# Side-chain edits in a minibinder against RNA polymerase sigma-70

The largely helical site on RNA polymerase subunit sigma-70 from Alphaproteobacteria mixes aliphatic side chains with acidic and basic ones. A binder must cover the nonpolar surface without stranding charged groups away from water or a partner. All structures and binding effects here are computed, not measured, and may be mistaken.

Target sequence: MDDFEKNLLQLLPNLRRYALSLSASVGDAEDLLHDCLEKAFANKSKWRGGSIKSWAMTIMTNQFRNRLRKKTNSPPTVSIDEVSIASNDAVSDPLEMDKILTAIDQLPEDNRAVLMLVVLENYSYLEISKMLNIPMGTVMSRLSRARNMIAEILDGHNIVSFRRPS

Starting 72-residue minibinder: MLSEREKVALEFVKRFLYVNAEMVVEEGLENGESLEEAKEEYRRYFFLLTEEEKEEFLEYLEEVYKRKKAEQ

Here is the predicted structure of the unmutated complex.
């Protein structure tokens, strides 16, 4: 295994975290991760040096944005039947975790990708602009929109118009 | 026990609070908002934090507010 392949495999924790942050389910995240690795290995000869992490994250972002099936945009029904653990920590209420996951899952793909690259992977706006070949203004507007959407969803603005029995 | 997705979402929220504090405080100061109003804008995220984590973040937010206000 050469240095490219070793370095790519060392990034698996970061790539998995990013895939999980983008996808509506663990299964979708694993599919995205596998597709990203397959594309990266198949296109190894097109890597022109520089950051392997940025190159792989770009591949994953593009595959996420190109979506193979529209059904992957539907919020999944989250099953909690396998793990039902009472917590002494009030912050870990399962219903409250569903709210943050729902907010993330409601973000449009382009806005979610930019947000996660900044927050989880510590990319600068300029780095994202170069990676995704989009203007700085587009990076900034996508980030601003993503932040505003999360705030609105968590404040319950969308919940009032889309109520369902608990 | 948190699922893998829940762990990533929790990590996101905790980092998001700190990464964006300076921008939110700056916007708030431009609109004449007080420190208490800035704290209120972050309350929506506090359900994921322990009391110790909340106290640590509020101290950080106050430091950002004081620094940004002095720069005005």

Each step tests one edit against the parent sequence, the best design up to that point.

## The target-facing side of helix 1

With F12L installed, the design is predicted to be an inferior binder. The binder's Phe12 lies against target Leu115, Met116, Val119 and Ile150. Leucine gains Ile104 and Leu120 but loses Leu115 and Ile150, suggesting that it fits this nonpolar cluster less well than the ring.

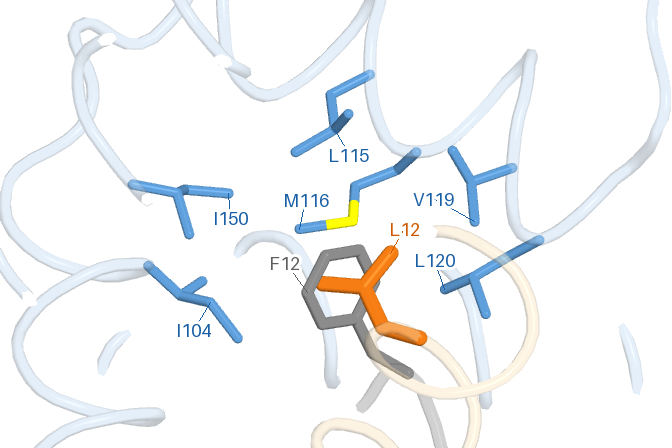
F12L among target Leu115, Met116, Val119 and Ile150, with the old side chain gray, the new one orange and target residues blue. Only one of the repeated predictions is pictured each time, with dashes for its possible hydrogen bonds; the text follows the consensus of the predictions, so the two can differ.

With R5E, the binder appears in the model to bind less tightly. Its Arg5 forms a salt bridge with target Asp105 and hydrogen bonds to the backbone of Ser23 and Ala24. Glutamate can supply neither the positive charge nor the hydrogen-bond donors, and touches only target Val26.

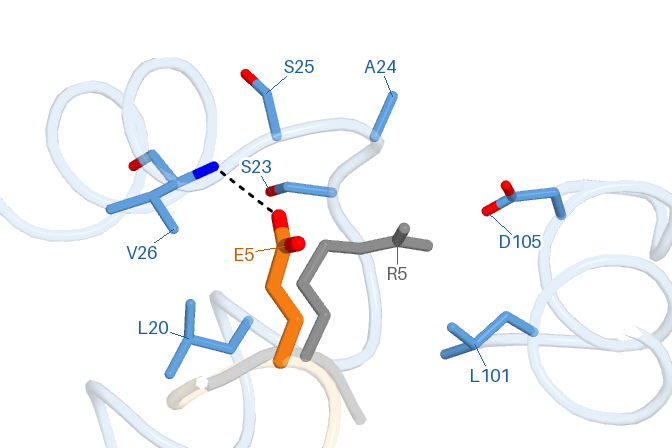
R5E with target Ser23, Ala24, Val26 and Asp105.

The binder bearing M23L is predicted to engage the target about as tightly as the parent sequence does. Both side chains rest against target Arg147, so either nonpolar residue seems adequate. Met23 is retained.

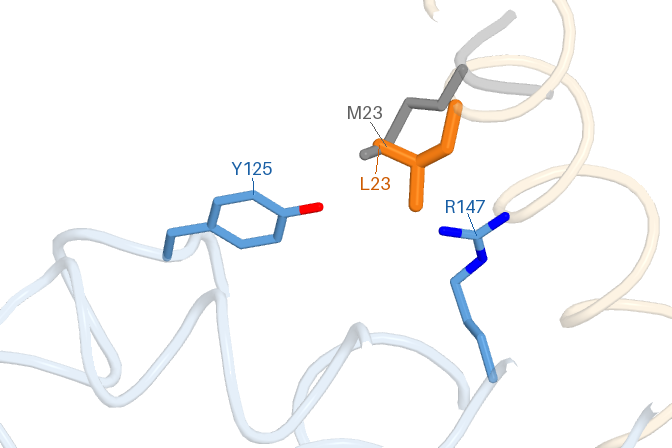
M23L with target Tyr125 and Arg147.

Installing F16M gives an inferior binder in the prediction. The binder's Phe16 touches target Leu115, Val119 and Arg147, whereas methionine misses Leu115. The pose shifts, and the salt bridge from binder Glu27 to Arg147 is lost, so the rigid ring may help seat the helix.

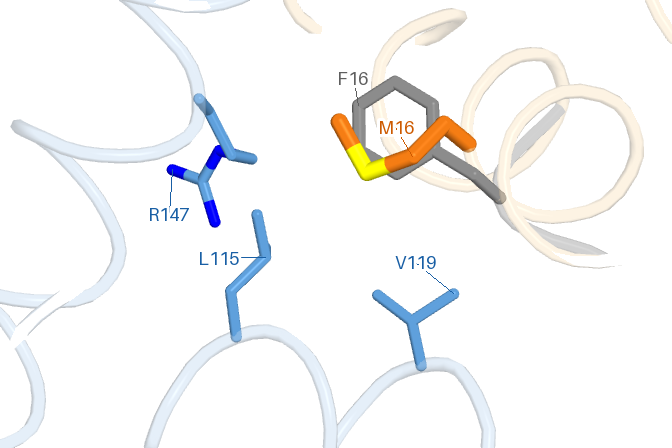
F16M with target Leu115, Val119 and Arg147.

With F12Y, predicted binding is far weaker. Tyrosine keeps all the ring's target partners and adds Ile104, although binder Arg5 loses its hydrogen bond to target Ala24. The likely cost is placing a hydroxyl among nonpolar side chains with no hydrogen-bond partner.

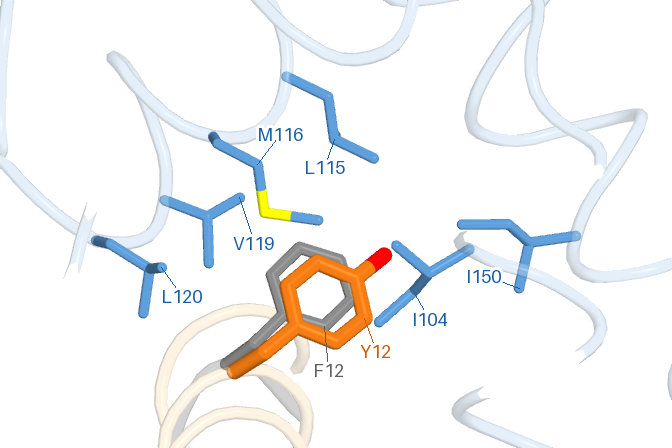
F12Y with target Ile104, Leu115, Met116, Val119 and Ile150.

## Charge and packing along helix 1

The binder bearing E6R is expected to engage the target about as tightly as the parent sequence does. Arginine keeps the contact with target Met97 and replaces a like-charge approach to Asp98 with a salt bridge. Water may screen this pair enough that it matters little, and Glu6 stays.

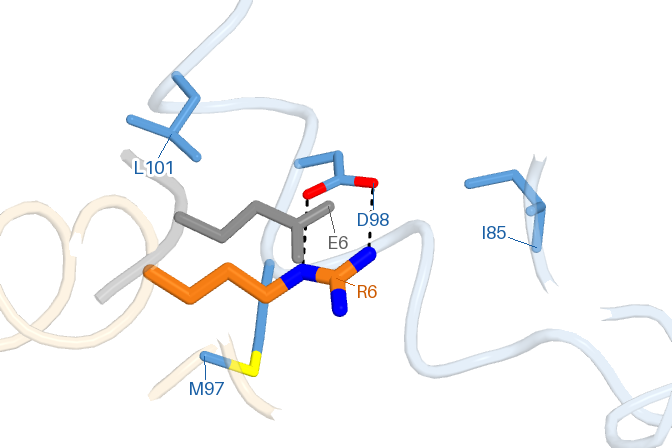
E6R with target Met97 and Asp98.

With A9E installed, the computed result is an inferior binder. Both residues touch target Leu101, but glutamate brings bulk and charge to a nonpolar contact. Binder Arg5 also loses its packing with target Ser25 and Leu101 and approaches the like-charged Arg112, which may add to the cost.

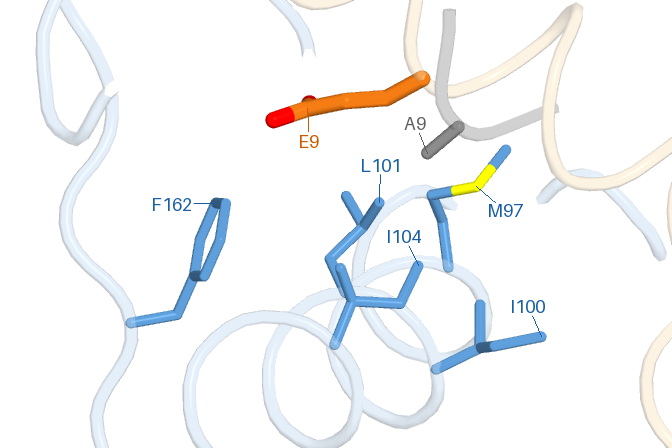
A9E with target Met97, Ile100, Leu101 and Ile104.

With E4R, the binder appears in the model to bind about as tightly. Its Glu4 pairs with target Arg16 while lying near Glu30. Arginine reverses this, pairing with Glu30 near Arg16, and still touches target Leu20. Each has one attraction and one repulsion, which plausibly explains the tie. Glu4 is kept.

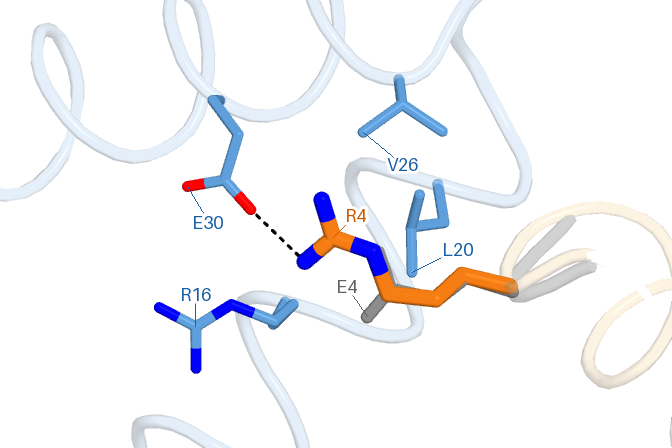
E4R with target Arg16, Leu20 and Glu30.

The binder bearing R15M is predicted to engage the target less tightly than the parent sequence does. Methionine touches target Val119 and Leu120 just as arginine does, so the local contacts do not explain the result. Elsewhere, binder Glu11 loses target Leu120, and binder Leu48 loses target Met97.

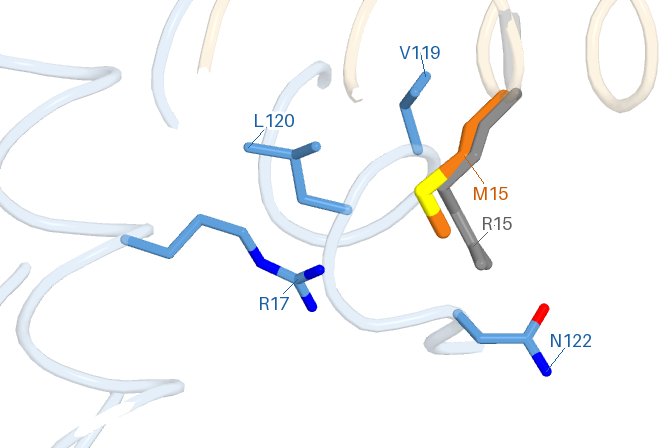
R15M with target Arg17, Val119 and Leu120.

With V13I installed, the design is predicted to be a superior binder, and it becomes the parent sequence. Isoleucine keeps valine's contact with target Ile100, and its extra carbon may fill the space better. Binder Phe12 gains target Leu120 and binder Phe16 gains target Ile150, although some contacts with target Leu101 and Met97 lapse.

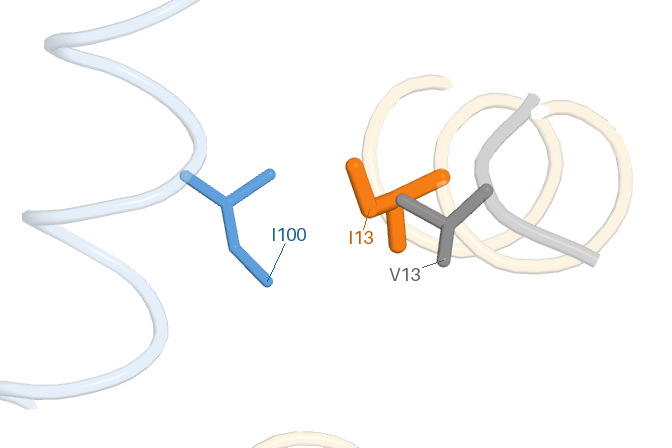
V13I with target Ile100.

With V24I, modelled binding is tighter, and the edit joins V13I in the parent sequence. Both side chains only graze target Arg147, so the effect is probably indirect. Binder Arg5 and Ala9 regain target Leu101, and binder Val19 reaches target Val118. Other contacts go, including that of binder Tyr45 with target Leu154.

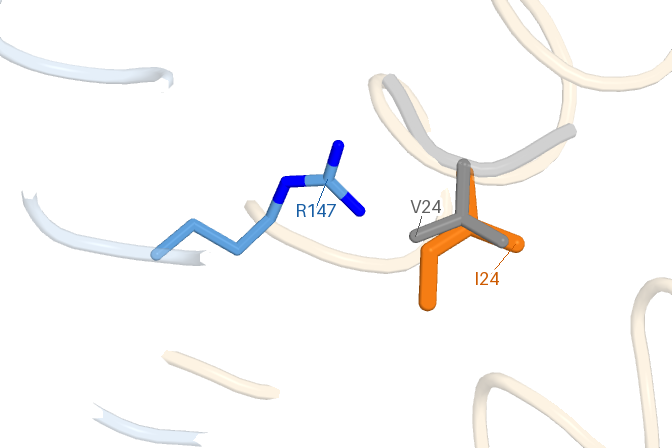
V24I with target Arg147.

## Helix 2, the adjoining loop and the surface around target Arg147

The binder bearing Y45F is predicted to engage the target far less tightly than the parent sequence does. In the parent sequence, Tyr45 of helix 2 now hydrogen bonds to the backbone of target Arg147 and lies against Arg147, Ile150 and Ala151. Phenylalanine touches only Leu154, and the pose shifts. The missing hydroxyl appears to be an anchor.

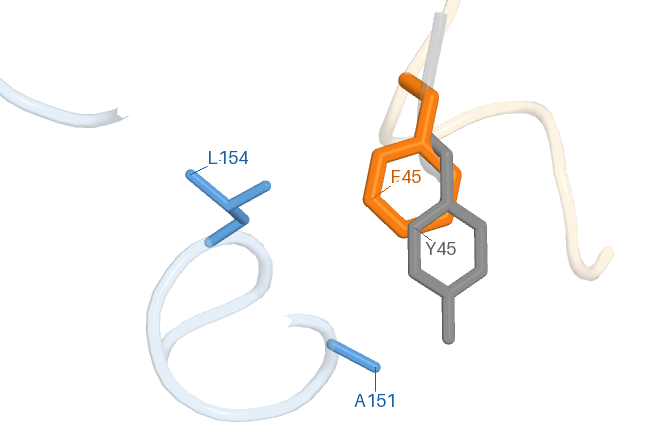
Y45F with target Ala151 and Leu154, the old binder laid onto the new pose.

Installing Y45H yields a far inferior binder in the prediction. Histidine makes no equivalent hydrogen bond and scarcely reaches target Ala151, while binder Arg44 loses its salt bridge to target Asp155. The position seems to need both the length and the hydroxyl of tyrosine.

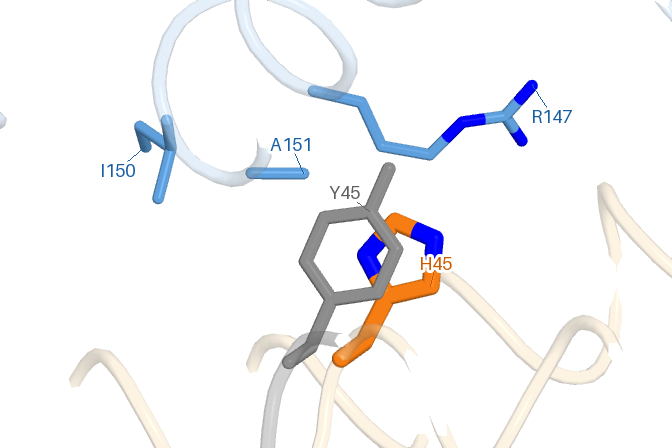
Y45H with target Arg147, Ile150 and Ala151.

With F47Y, the binder appears in the model to bind less tightly. Its loop residue Phe47 contacts target Glu96, Lys99, Ile100 and Leu154. Tyrosine loses Lys99 but adds a hydrogen bond to the Leu154 backbone, which may not repay the cost of taking the hydroxyl out of water.

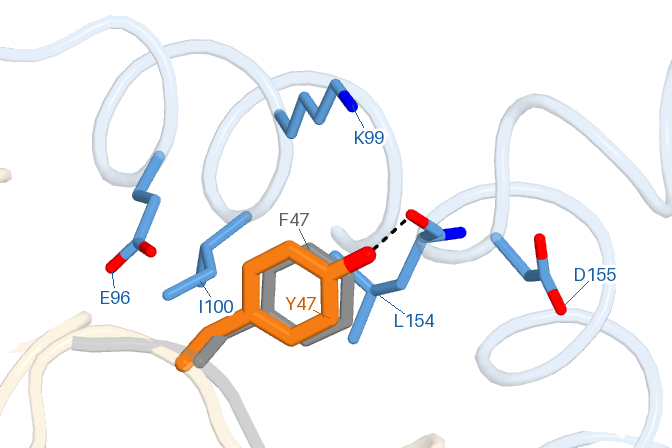
F47Y with target Glu96, Lys99, Ile100 and Leu154.

The binder bearing L48I is expected to engage the target less tightly than the parent sequence does. Leu48, in the same loop, touches target Ser92, Glu96 and Met97, and its backbone hydrogen bonds to Glu96. Isoleucine keeps that bond but trades Ser92 for Ile100, hinting that side-chain shape matters here.

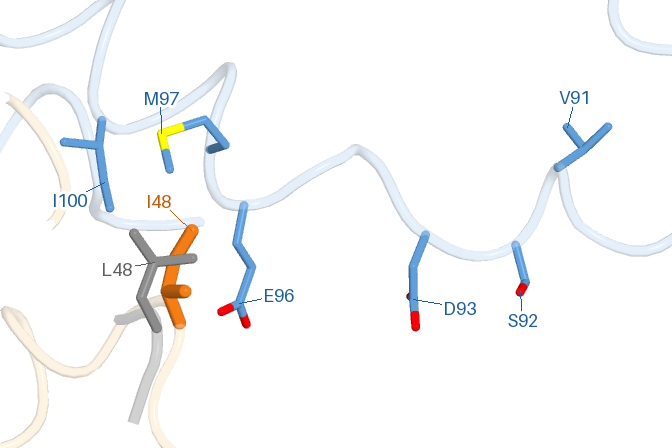
L48I with target Ser92, Glu96, Met97 and Ile100.

With M23E installed, the design is predicted to be a far inferior binder. Met23 of helix 1 now touches target Leu143 as well as Arg147. Glutamate loses Leu143 and hydrogen bonds to target Tyr125, but forms no salt bridge with Arg147. Binder Tyr45 also loses its hydrogen bond to the Arg147 backbone. Given that leucine is tolerated earlier, this position probably needs a nonpolar side chain.

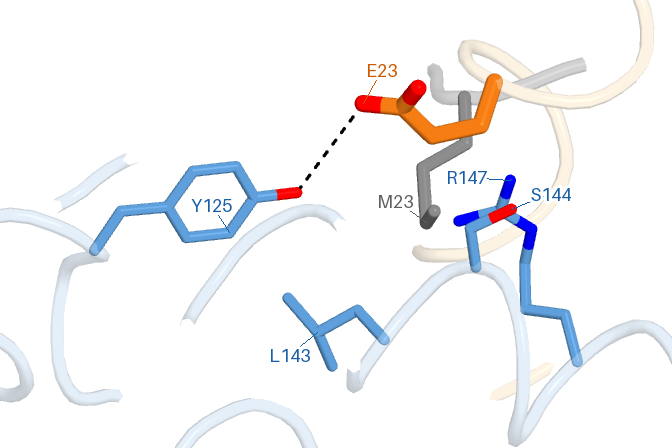
M23E with target Tyr125, Leu143 and Arg147.

With L48Y, computed binding is weaker. Tyrosine retains only target Met97, giving up Ser92, Glu96 and the backbone hydrogen bond. Like isoleucine, the ring seems a poorer match for this surface than leucine.

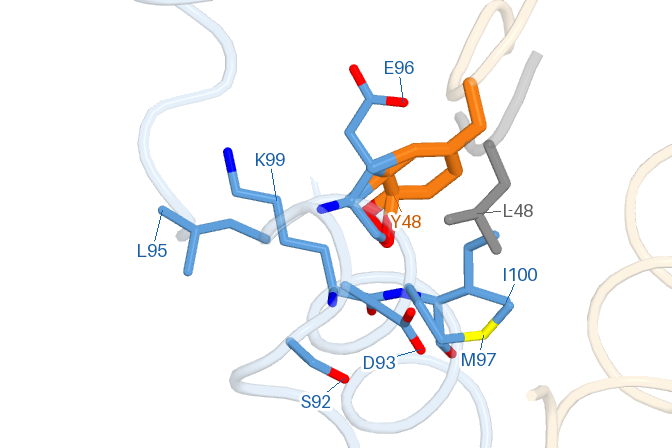
L48Y with target Ser92, Glu96 and Met97.

## What the target asks of a binder

The best design is V13I/V24I, which has a confidently modelled interface and is predicted to bind far better than the starting design.

Final sequence: MLSEREKVALEFIKRFLYVNAEMIVEEGLENGESLEEAKEEYRRYFFLLTEEEKEEFLEYLEEVYKRKKAEQ

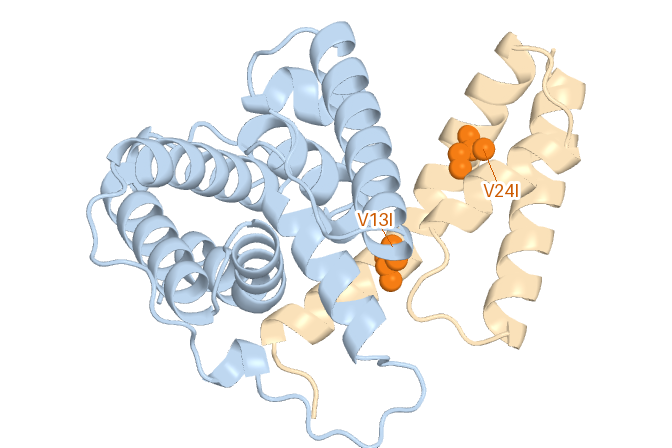
The final complex, with the target pale blue, the binder pale orange and the side chains that differ from the start as orange spheres.

The predictions favor a nonpolar face on binder helix 1: phenylalanine at 12 and 16 against target Leu115, Val119 and Ile150, alanine at 9, isoleucine at 13 and 24, and methionine or leucine at 23. In the binder's loop they favor Phe47 and Leu48 over the target surface around Glu96.

The polar anchors they favor are binder Arg5, facing target Asp105 and the Ser23 and Ala24 backbone, and binder Tyr45, reaching the backbone of target Arg147. Arginine is also preferred to methionine at binder position 15, while positions 4 and 6 accept either charge.

The predictions argue against glutamate at binder positions 5, 9 and 23, a hydroxyl on the rings at 12 and 47, and replacing the rings at 12, 16 and 45 with smaller side chains. A new hydrogen bond or salt bridge is not in itself enough to improve predicted binding.